The binder covers a largely helical surface of a bacterial Rop family plasmid primer RNA-binding protein. Lysines mark one end of this patch, alanine and methionine offer nonpolar footing in the middle, and aspartates and an arginine lie at the other end.

Target sequence: METEDTKAKLKKLNAQATGLKMDLHDLAEDLPTGWERIREVAEKTYQAYHDLDALRKQMAEADG

The starting binder is an antibody Fv: VH: EVQLQQSGPDLVKPGASVKISCKTSGYDFDDSSIHWVKQSHGKSLEWIGGIRPEYGLTSYNQKFKDKATMTVDKSSSTGYMELRSLTSEDSAVYYCTRDDWEDDDGLVFAYWGQGTLVTVSS VL: DIQMTQTTSSLSASLGDRVTITCSASQGVEFNLNWYQQKPDGTVKLLIYYIDDLASGVPSRFSGSGSGTDYSLTISNLEPEDIATYYCQQSSSYPWTFGGGTKLEIK

Modelled complex:
Amino acid sequence: METEDTKAKLKKLNAQATGLKMDLHDLAEDLPTGWERIREVAEKTYQAYHDLDALRKQMAEADG
Amino acid sequence: EVQLQQSGPDLVKPGASVKISCKTSGYDFDDSSIHWVKQSHGKSLEWIGGIRPEYGLTSYNQKFKDKATMTVDKSSSTGYMELRSLTSEDSAVYYCTRDDWEDDDGLVFAYWGQGTLVTVSS
Amino acid sequence: DIQMTQTTSSLSASLGDRVTITCSASQGVEFNLNWYQQKPDGTVKLLIYYIDDLASGVPSRFSGSGSGTDYSLTISNLEPEDIATYYCQQSSSYPWTFGGGTKLEIK
Repeated sequence: METEDTKAKLKKLNAQATGLKMDLHDLAEDLPTGWERIREVAEKTYQAYHDLDALRKQMAEADG
Repeated sequence: EVQLQQSGPDLVKPGASVKISCKTSGYDFDDSSIHWVKQSHGKSLEWIGGIRPEYGLTSYNQKFKDKATMTVDKSSSTGYMELRSLTSEDSAVYYCTRDDWEDDDGLVFAYWGQGTLVTVSS
Repeated sequence: DIQMTQTTSSLSASLGDRVTITCSASQGVEFNLNWYQQKPDGTVKLLIYYIDDLASGVPSRFSGSGSGTDYSLTISNLEPEDIATYYCQQSSSYPWTFGGGTKLEIK
């Protein structure tokens, strides 16, 4: 059950990170439109990838 | 219940333009992207692009950047795609589709319109 | 661009058969691999998302598997309504791309 919960969490974090990567790309392409969102989008994207990296490291340590 | 209802089939002449509508219901229009997909006769599916209703932000497959223009009308919860300078290569069924995610996270084409046939007379 | 390849364009099977449809990606797509069903009338619906999660209302005889670049869709007990064309699709990076499709027919 913990392995299934971890896989589900990894899928959710990966989906969130991918969506934010796409948002960051789209925002950059449309500048100057939407410049007010730069800080928000950048912060969310950073946090998503930080969490994803932390989970992957946790999984690697559990295997070790 | 999420529904996407597309406009009916179009028969058009080369060089003209066509605008396809995709009326949506059963979800918060601002919380997801509307995407457009092309299927030429007997061929695979091709992603054209997506439009985010909140800001009108768009992403286009570079193949279609000079062919298609996507817009939205928030007051009617309707997305539109205009195809310009039509040729016989544009004859296809065009689908609108919506992702399953409310948070602008990873995208999956969870809901599909019925398709709109565009036929460009040769 | 990530190319999605379904090497089998057409597949014939008998009712009740176990059918497997394969899909390969030109590079890893992590969990962002989905399957769609297109009926002969043109109706398209999501079957499976994120490799192996069943979409709402999809019968349990459908399942997905795979990792890295190699993926498959399995129908464990073929029924008449399963006659359709099946497409894999990646949503890992732009442009999003579909496989060429596998048309499933009854012998």

HC and LC denote its heavy and light chains, each numbered sequentially rather than by an antibody convention. The structures here are computed, and every verdict on binding comes from a predicted score for the interface, not a measurement. Each round alters the template, meaning the best design so far, and is compared with it.

## Round 1: HC 57 and LC 94

Problem: What happens if we change HC leucine 57 to isoleucine in CDR-H2 and LC tyrosine 94 to glycine in CDR-L3?

Solution: The predicted loss is large, and the template stays. HC Leu57 rests against target Asp30, while LC Tyr94 lies against target Met22 and His25 and hydrogen-bonds to Asp26. The variant cannot be placed reliably on the target. Removing the aromatic ring is a plausible cause, but the substitutions are not tested separately.

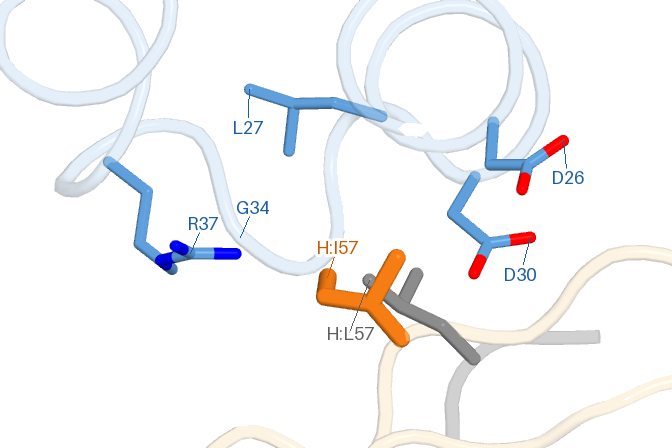
HC leucine 57 to isoleucine, with the old side chain gray, the new one orange, and target Asp26, Leu27, Asp30, Gly34 and Arg37 blue. The close-ups each come from a single predicted structure, whose polar contacts are dashed; the text goes by what most predictions agree on, which may be fewer bonds.

## Round 2: LC 32 and 53

Problem: What about LC asparagine 32 to tyrosine in CDR-L1, together with LC aspartate 53 to proline in CDR-L2?

Solution: Computed binding goes down sharply, so neither is kept. In the template, LC Asn32 hydrogen-bonds to target Asn14 and LC Asp53 forms a salt bridge with target Lys11. No trustworthy arrangement emerges for the variant. Tyrosine may crowd the interface, or proline may remove a useful charge and distort its loop.

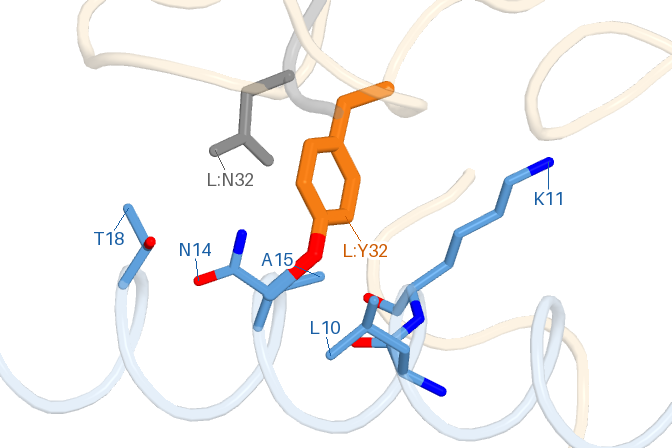
LC asparagine 32 to tyrosine, beside target Leu10, Lys11, Asn14, Ala15 and Thr18.

## Round 3: HC 54 and 55

Problem: In CDR-H2, we change HC glutamate 54 to aspartate and HC tyrosine 55 to leucine. Which way does the prediction move?

Solution: The modelled interface improves, and both enter the template. HC Glu54 has no lasting contact, whereas the shorter Asp54 forms a salt bridge with target Arg37. HC Leu55 takes over tyrosine's packing against that arginine. Nearby, HC Leu57 gains target Leu27 and Thr33, and HC Thr58 hydrogen-bonds to target Asp30. The loop seems to settle more closely, though neither substitution can be credited alone.

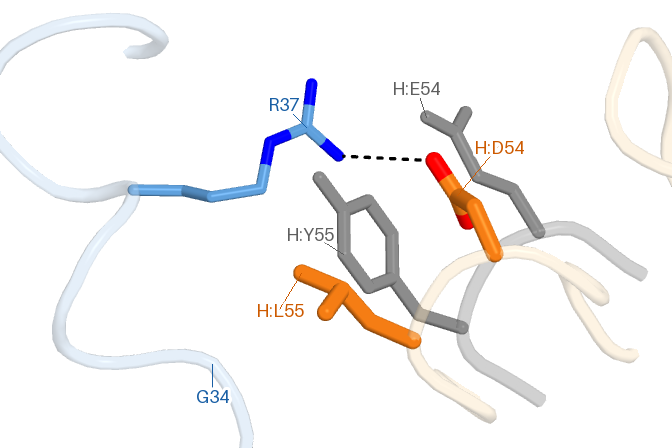
HC glutamate 54 to aspartate and tyrosine 55 to leucine, with target Gly34 and Arg37.

## Round 4: HC 31

Problem: Does changing HC aspartate 31 to serine in CDR-H1 matter?

Solution: The variant is a poorer predicted binder, so aspartate stays. Neither residue holds a steady contact with the target. HC Leu57 loses target Thr33, but the contacts offer no clear explanation.

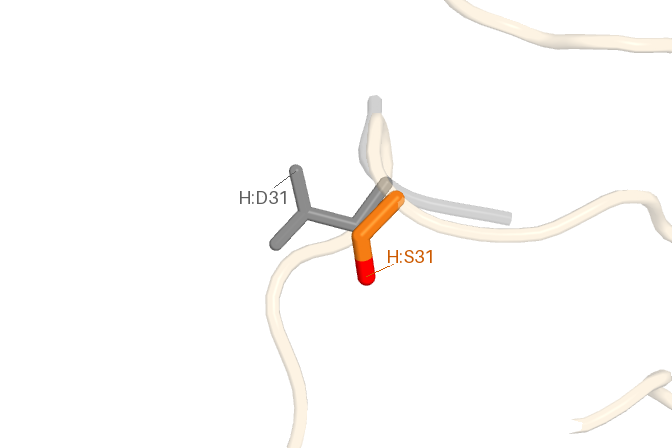
HC aspartate 31 to serine, with no target residue near enough to draw.

## Round 5: LC 93

Problem: What follows from changing LC serine 93 to alanine in CDR-L3?

Solution: Computed binding holds about level, and the template keeps serine. Either side chain only grazes target Met22, which suggests that the hydroxyl contributes little.

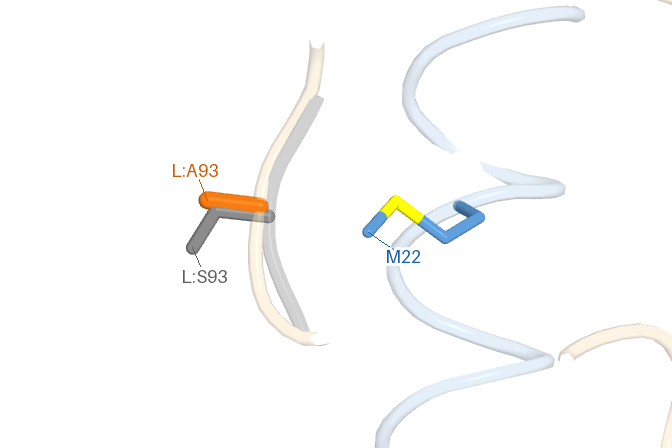
LC serine 93 to alanine, next to target Met22.

## Round 6: HC 52

Problem: How does HC arginine 52 to lysine, an exchange of positive side chains in CDR-H2, fare?

Solution: It is roughly equal by the score and is not adopted. Arginine forms salt bridges with target Asp23 and Asp26, while lysine reaches only Asp23. Also lost are the HC Asp54 bridge to target Arg37, HC Leu57 packing against target Thr33, and the HC Thr58 backbone hydrogen bond with target Asp30. Those contacts appear dispensable here, with a positive charge still paired to Asp23.

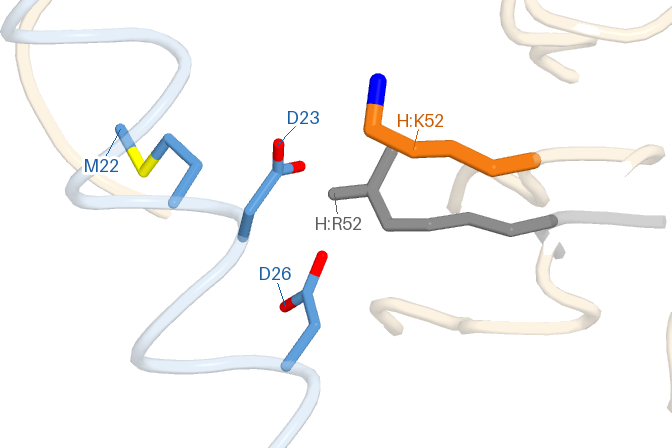
HC arginine 52 to lysine, with target Met22, Asp23 and Asp26.

## Round 7: LC 93

Problem: Back in CDR-L3, what do we expect from LC serine 93 to proline?

Solution: The modelled interface deteriorates severely, and serine stays. Serine merely brushes target Met22, yet with proline the complex has no dependable geometry. Since alanine is tolerated, the likely trouble is the backbone: proline restricts its angles and removes its amide hydrogen, right beside LC Tyr94.

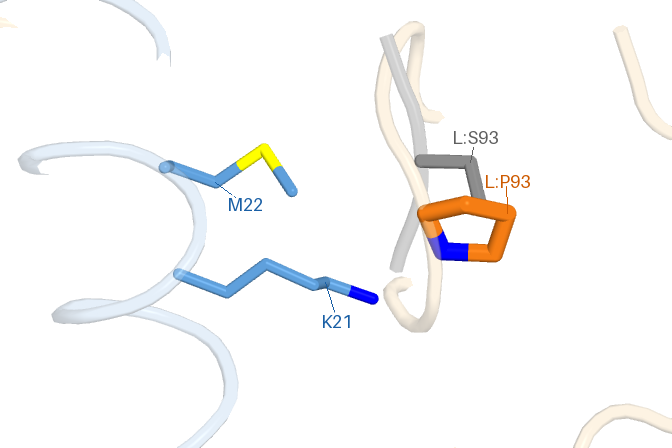
LC serine 93 to proline, near target Lys21 and Met22.

## Round 8: HC 59

Problem: Suppose we change HC serine 59 to glutamate in CDR-H2. What results?

Solution: A predicted loss results, leaving the template unchanged. Serine makes only glancing contact with target Asp26. Glutamate gains a hydrogen bond to target His25 but brings its negative charge close to Asp26, and HC Leu57 loses target Thr33. Repulsion probably outweighs the new bond.

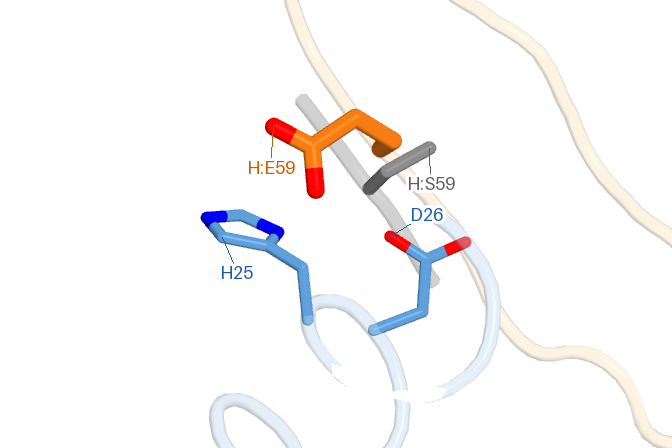
HC serine 59 to glutamate, with target His25 and Asp26.

## Round 9: HC 105

Problem: HC aspartate 105 to glutamate lengthens a CDR-H3 side chain by one carbon. What does that do?

Solution: Computed binding goes down, so aspartate remains. It fits against target Ala15 and Gln16, whereas glutamate finds no stable partner. HC Asp104 gains packing and a salt bridge with target Lys12, and HC Arg52 packs against target Asp23. However, HC Asp54 loses target Arg37, and HC Leu57 loses target Asp30 and Thr33. The extra length seems to disturb the wider fit.

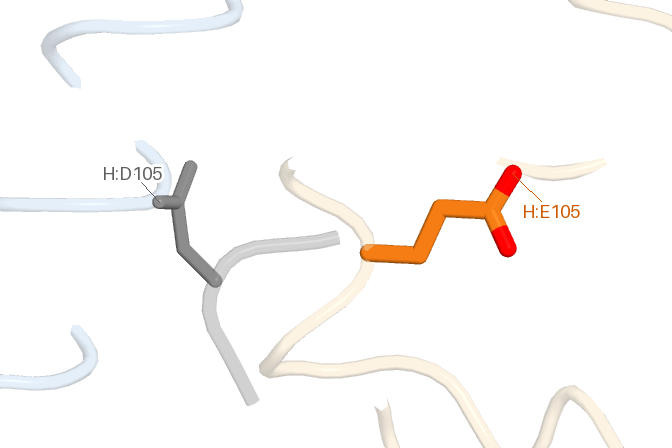
HC aspartate 105 to glutamate, with the old binder laid onto the new pose and no target residue close enough to show.

## Round 10: HC 107

Problem: How does the design respond to HC leucine 107 to glycine, also in CDR-H3?

Solution: It is inferior by the score, and leucine is retained. Leucine covers target Ala15, Thr18 and Gly19, small residues that leave room for a bulky nonpolar group. Glycine gives up that packing, and HC Asp105 loses target Ala15. A hydrogen bond gained between LC Asn32 and target Asn14 apparently cannot compensate.

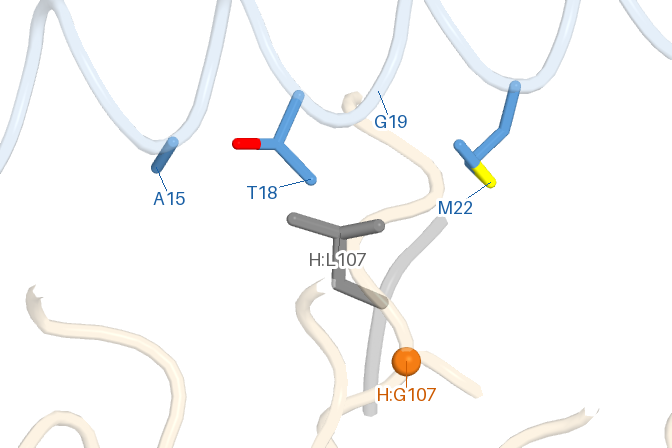
HC leucine 107 to glycine, facing target Ala15, Thr18, Gly19 and Met22.

## Round 11: HC 101

Problem: In the same loop, what comes of HC tryptophan 101 to proline?

Solution: We get a predicted gain, and proline joins the template. Neither residue steadily engages the target, and the only added contact is HC Arg52 packing against target Asp23. Proline may favor a useful loop shape, but the contacts do not establish why it helps.

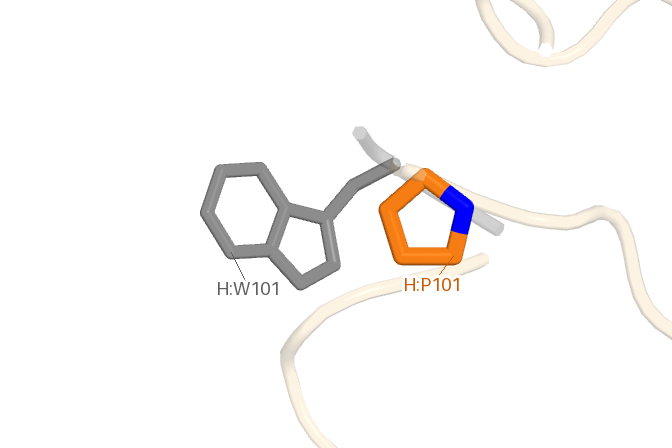
HC tryptophan 101 to proline, with no target residue in drawing range.

## Round 12: HC 30

Problem: What is the effect of HC aspartate 30 to threonine in CDR-H1?

Solution: The prediction hardly moves, and aspartate stays. Neither side chain maintains contact with the target, consistent with a position outside the interface.

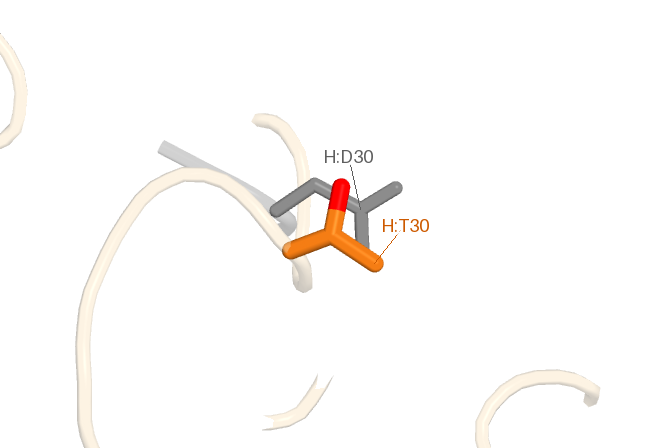
HC aspartate 30 to threonine, with no target residue close enough to appear.

## Round 13: HC 52

Problem: Returning to CDR-H2, where does HC arginine 52 to histidine lead?

Solution: The modelled interface deteriorates, so arginine is kept. Arginine packs against target Asp23 and bridges to Asp23 and Asp26. Histidine holds no steady contact, and LC Trp96 also loses target Met22. Shorter and mostly uncharged at neutral pH, histidine probably lacks the reach and charge that arginine and lysine share.

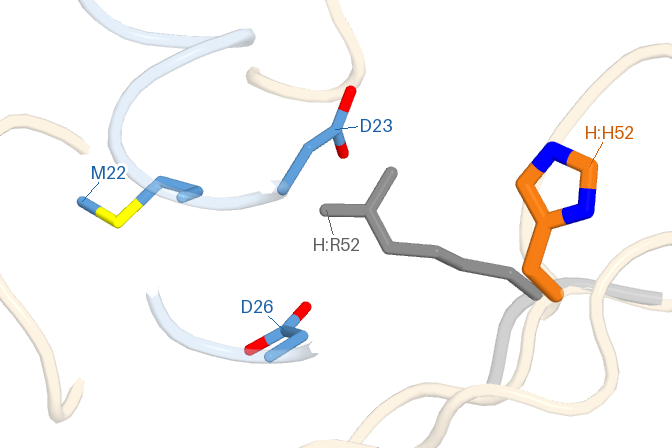
HC arginine 52 to histidine, beside target Met22, Asp23 and Asp26.

## Round 14: LC 32

Problem: What should we expect from LC asparagine 32 to leucine in CDR-L1?

Solution: This is a better predicted binder and becomes the template. Asparagine, by now hydrogen-bonded to target Thr18, gives way to a leucine nestled against target Ala15 and Thr18. LC Glu30 gains a backbone hydrogen bond with target Asn14, while LC Ser92 loses one with target Lys21. The methyl groups of alanine and threonine plausibly suit a nonpolar partner. Tyrosine may be too large here, although round 2 does not isolate it.

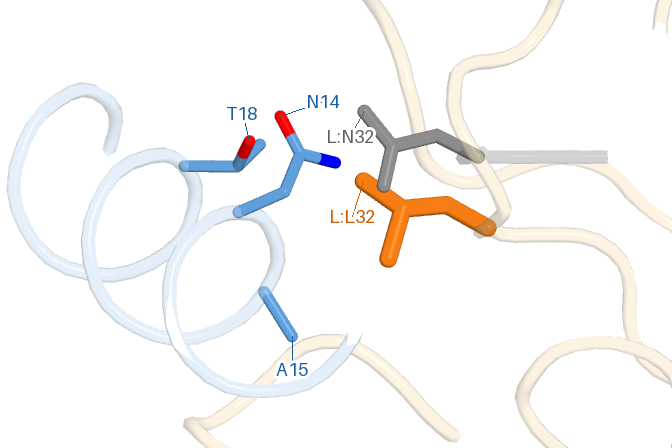
LC asparagine 32 to leucine, with target Asn14, Ala15 and Thr18.

## Round 15: LC 52

Problem: LC aspartate 52 to asparagine removes a charge from CDR-L2. How does it compare?

Solution: The designs are about even by the score, and aspartate remains. Its salt bridge with target Lys11 becomes a hydrogen bond. That may suffice because neighboring LC Asp53 still offers the lysine a negative charge.

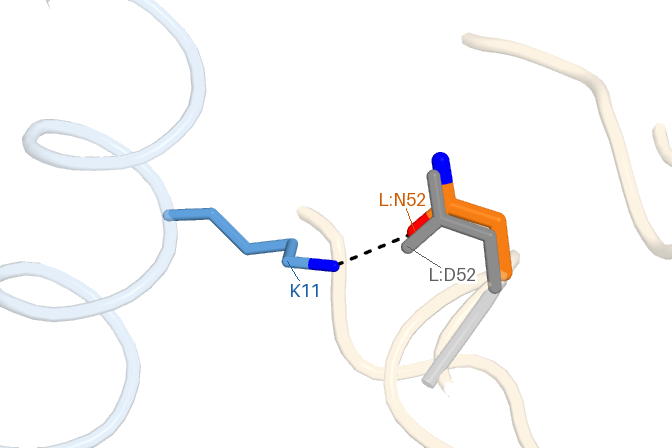
LC aspartate 52 to asparagine, next to target Lys11.

## Round 16: HC 30

Problem: With LC Leu32 now in the template, what does HC aspartate 30 to threonine do?

Solution: Computed binding is again essentially unchanged, and the substitution is left out. This CDR-H1 position still has no regular target partner with either residue.

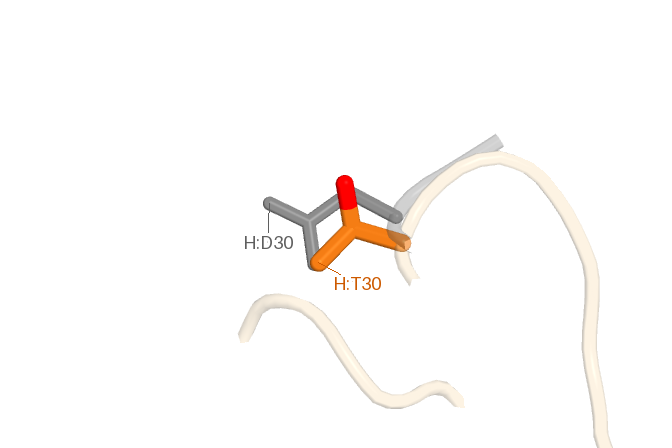
HC aspartate 30 to threonine, with no target residue near enough to include.

## Round 17: HC 105

Problem: In CDR-H3, how does HC aspartate 105 to asparagine turn out?

Solution: There is no clear predicted gain or loss, so the template stands. Asparagine sits against target Ala15 and Gln16 just as aspartate does. Taken with the glutamate result, this suggests that size matters more here than charge.

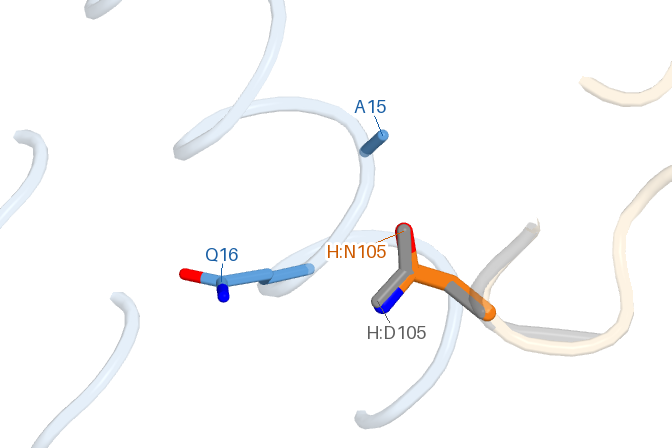
HC aspartate 105 to asparagine, with target Ala15 and Gln16.

## Round 18: LC 94

Problem: What happens with LC tyrosine 94 to tryptophan, one aromatic for another in CDR-L3?

Solution: The variant is a far poorer predicted binder, and tyrosine stays. Tryptophan still touches target Met22 but loses the packing against His25 and the hydrogen bond to Asp26. HC Arg52 also stops packing against target Asp23. The site appears to need tyrosine's particular shape and hydroxyl, which fits the glycine-containing variant of round 1 too.

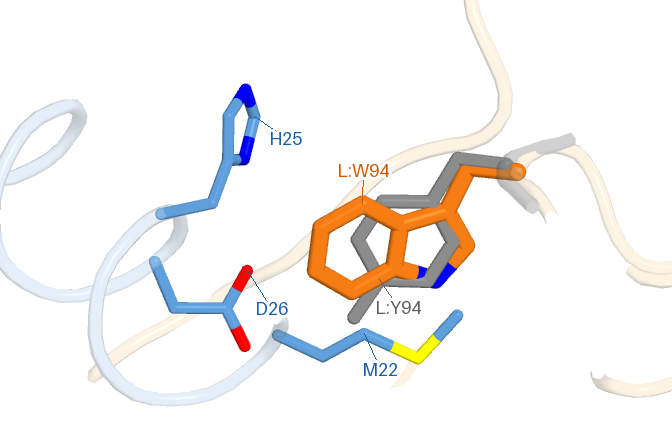
LC tyrosine 94 to tryptophan, among target Met22, His25 and Asp26.

## What the predictions favor

The best design comes from round 14 and is far superior to the start by the score. It carries HC glutamate 54 to aspartate, HC tyrosine 55 to leucine, HC tryptophan 101 to proline and LC asparagine 32 to leucine, and its interface is predicted with confidence.

Final sequence: VH: EVQLQQSGPDLVKPGASVKISCKTSGYDFDDSSIHWVKQSHGKSLEWIGGIRPDLGLTSYNQKFKDKATMTVDKSSSTGYMELRSLTSEDSAVYYCTRDDPEDDDGLVFAYWGQGTLVTVSS VL: DIQMTQTTSSLSASLGDRVTITCSASQGVEFLLNWYQQKPDGTVKLLIYYIDDLASGVPSRFSGSGSGTDYSLTISNLEPEDIATYYCQQSSSYPWTFGGGTKLEIK

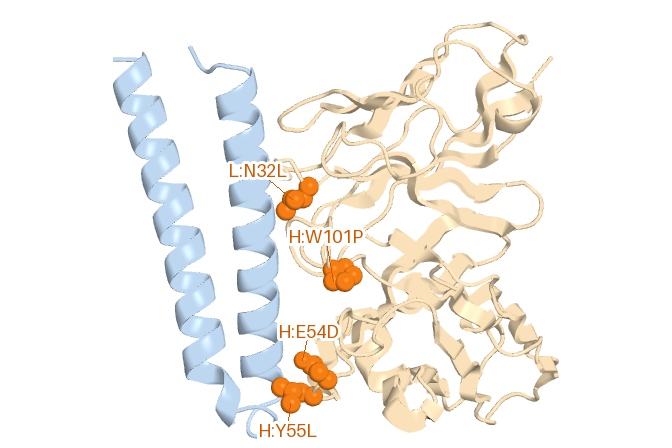
The whole final complex, with the target pale blue, the binder pale orange and the side chains that differ from the start as orange spheres.

In the middle of the patch, the predictions favor nonpolar cover: leucines at LC 32 and HC 107 over target Ala15 and Thr18, with a short aspartate or asparagine at HC 105 alongside. They strongly favor tyrosine at LC 94, spanning target Met22, His25 and Asp26, while LC Trp96 adds packing against the methionine.

At the ends, they favor complementary charge supported by packing. Target Lys11 meets LC Phe31, Tyr50, Asp52 and Asp53, with a neutral amide acceptable at LC 52. Target Asp23 calls for a long positive side chain at HC 52. HC Asp54 and Leu55 are favored as a pair at target Arg37, with HC Leu57 and Thr58 engaging target Asp30. Away from direct contact, proline is preferred to tryptophan at HC 101 and aspartate to serine at HC 31, for reasons that remain unclear.

The predictions argue against an acid at HC 59 beside target Asp26, histidine at HC 52, the longer glutamate at HC 105, glycine at HC 107, proline at LC 93, and giving up the tyrosine at LC 94.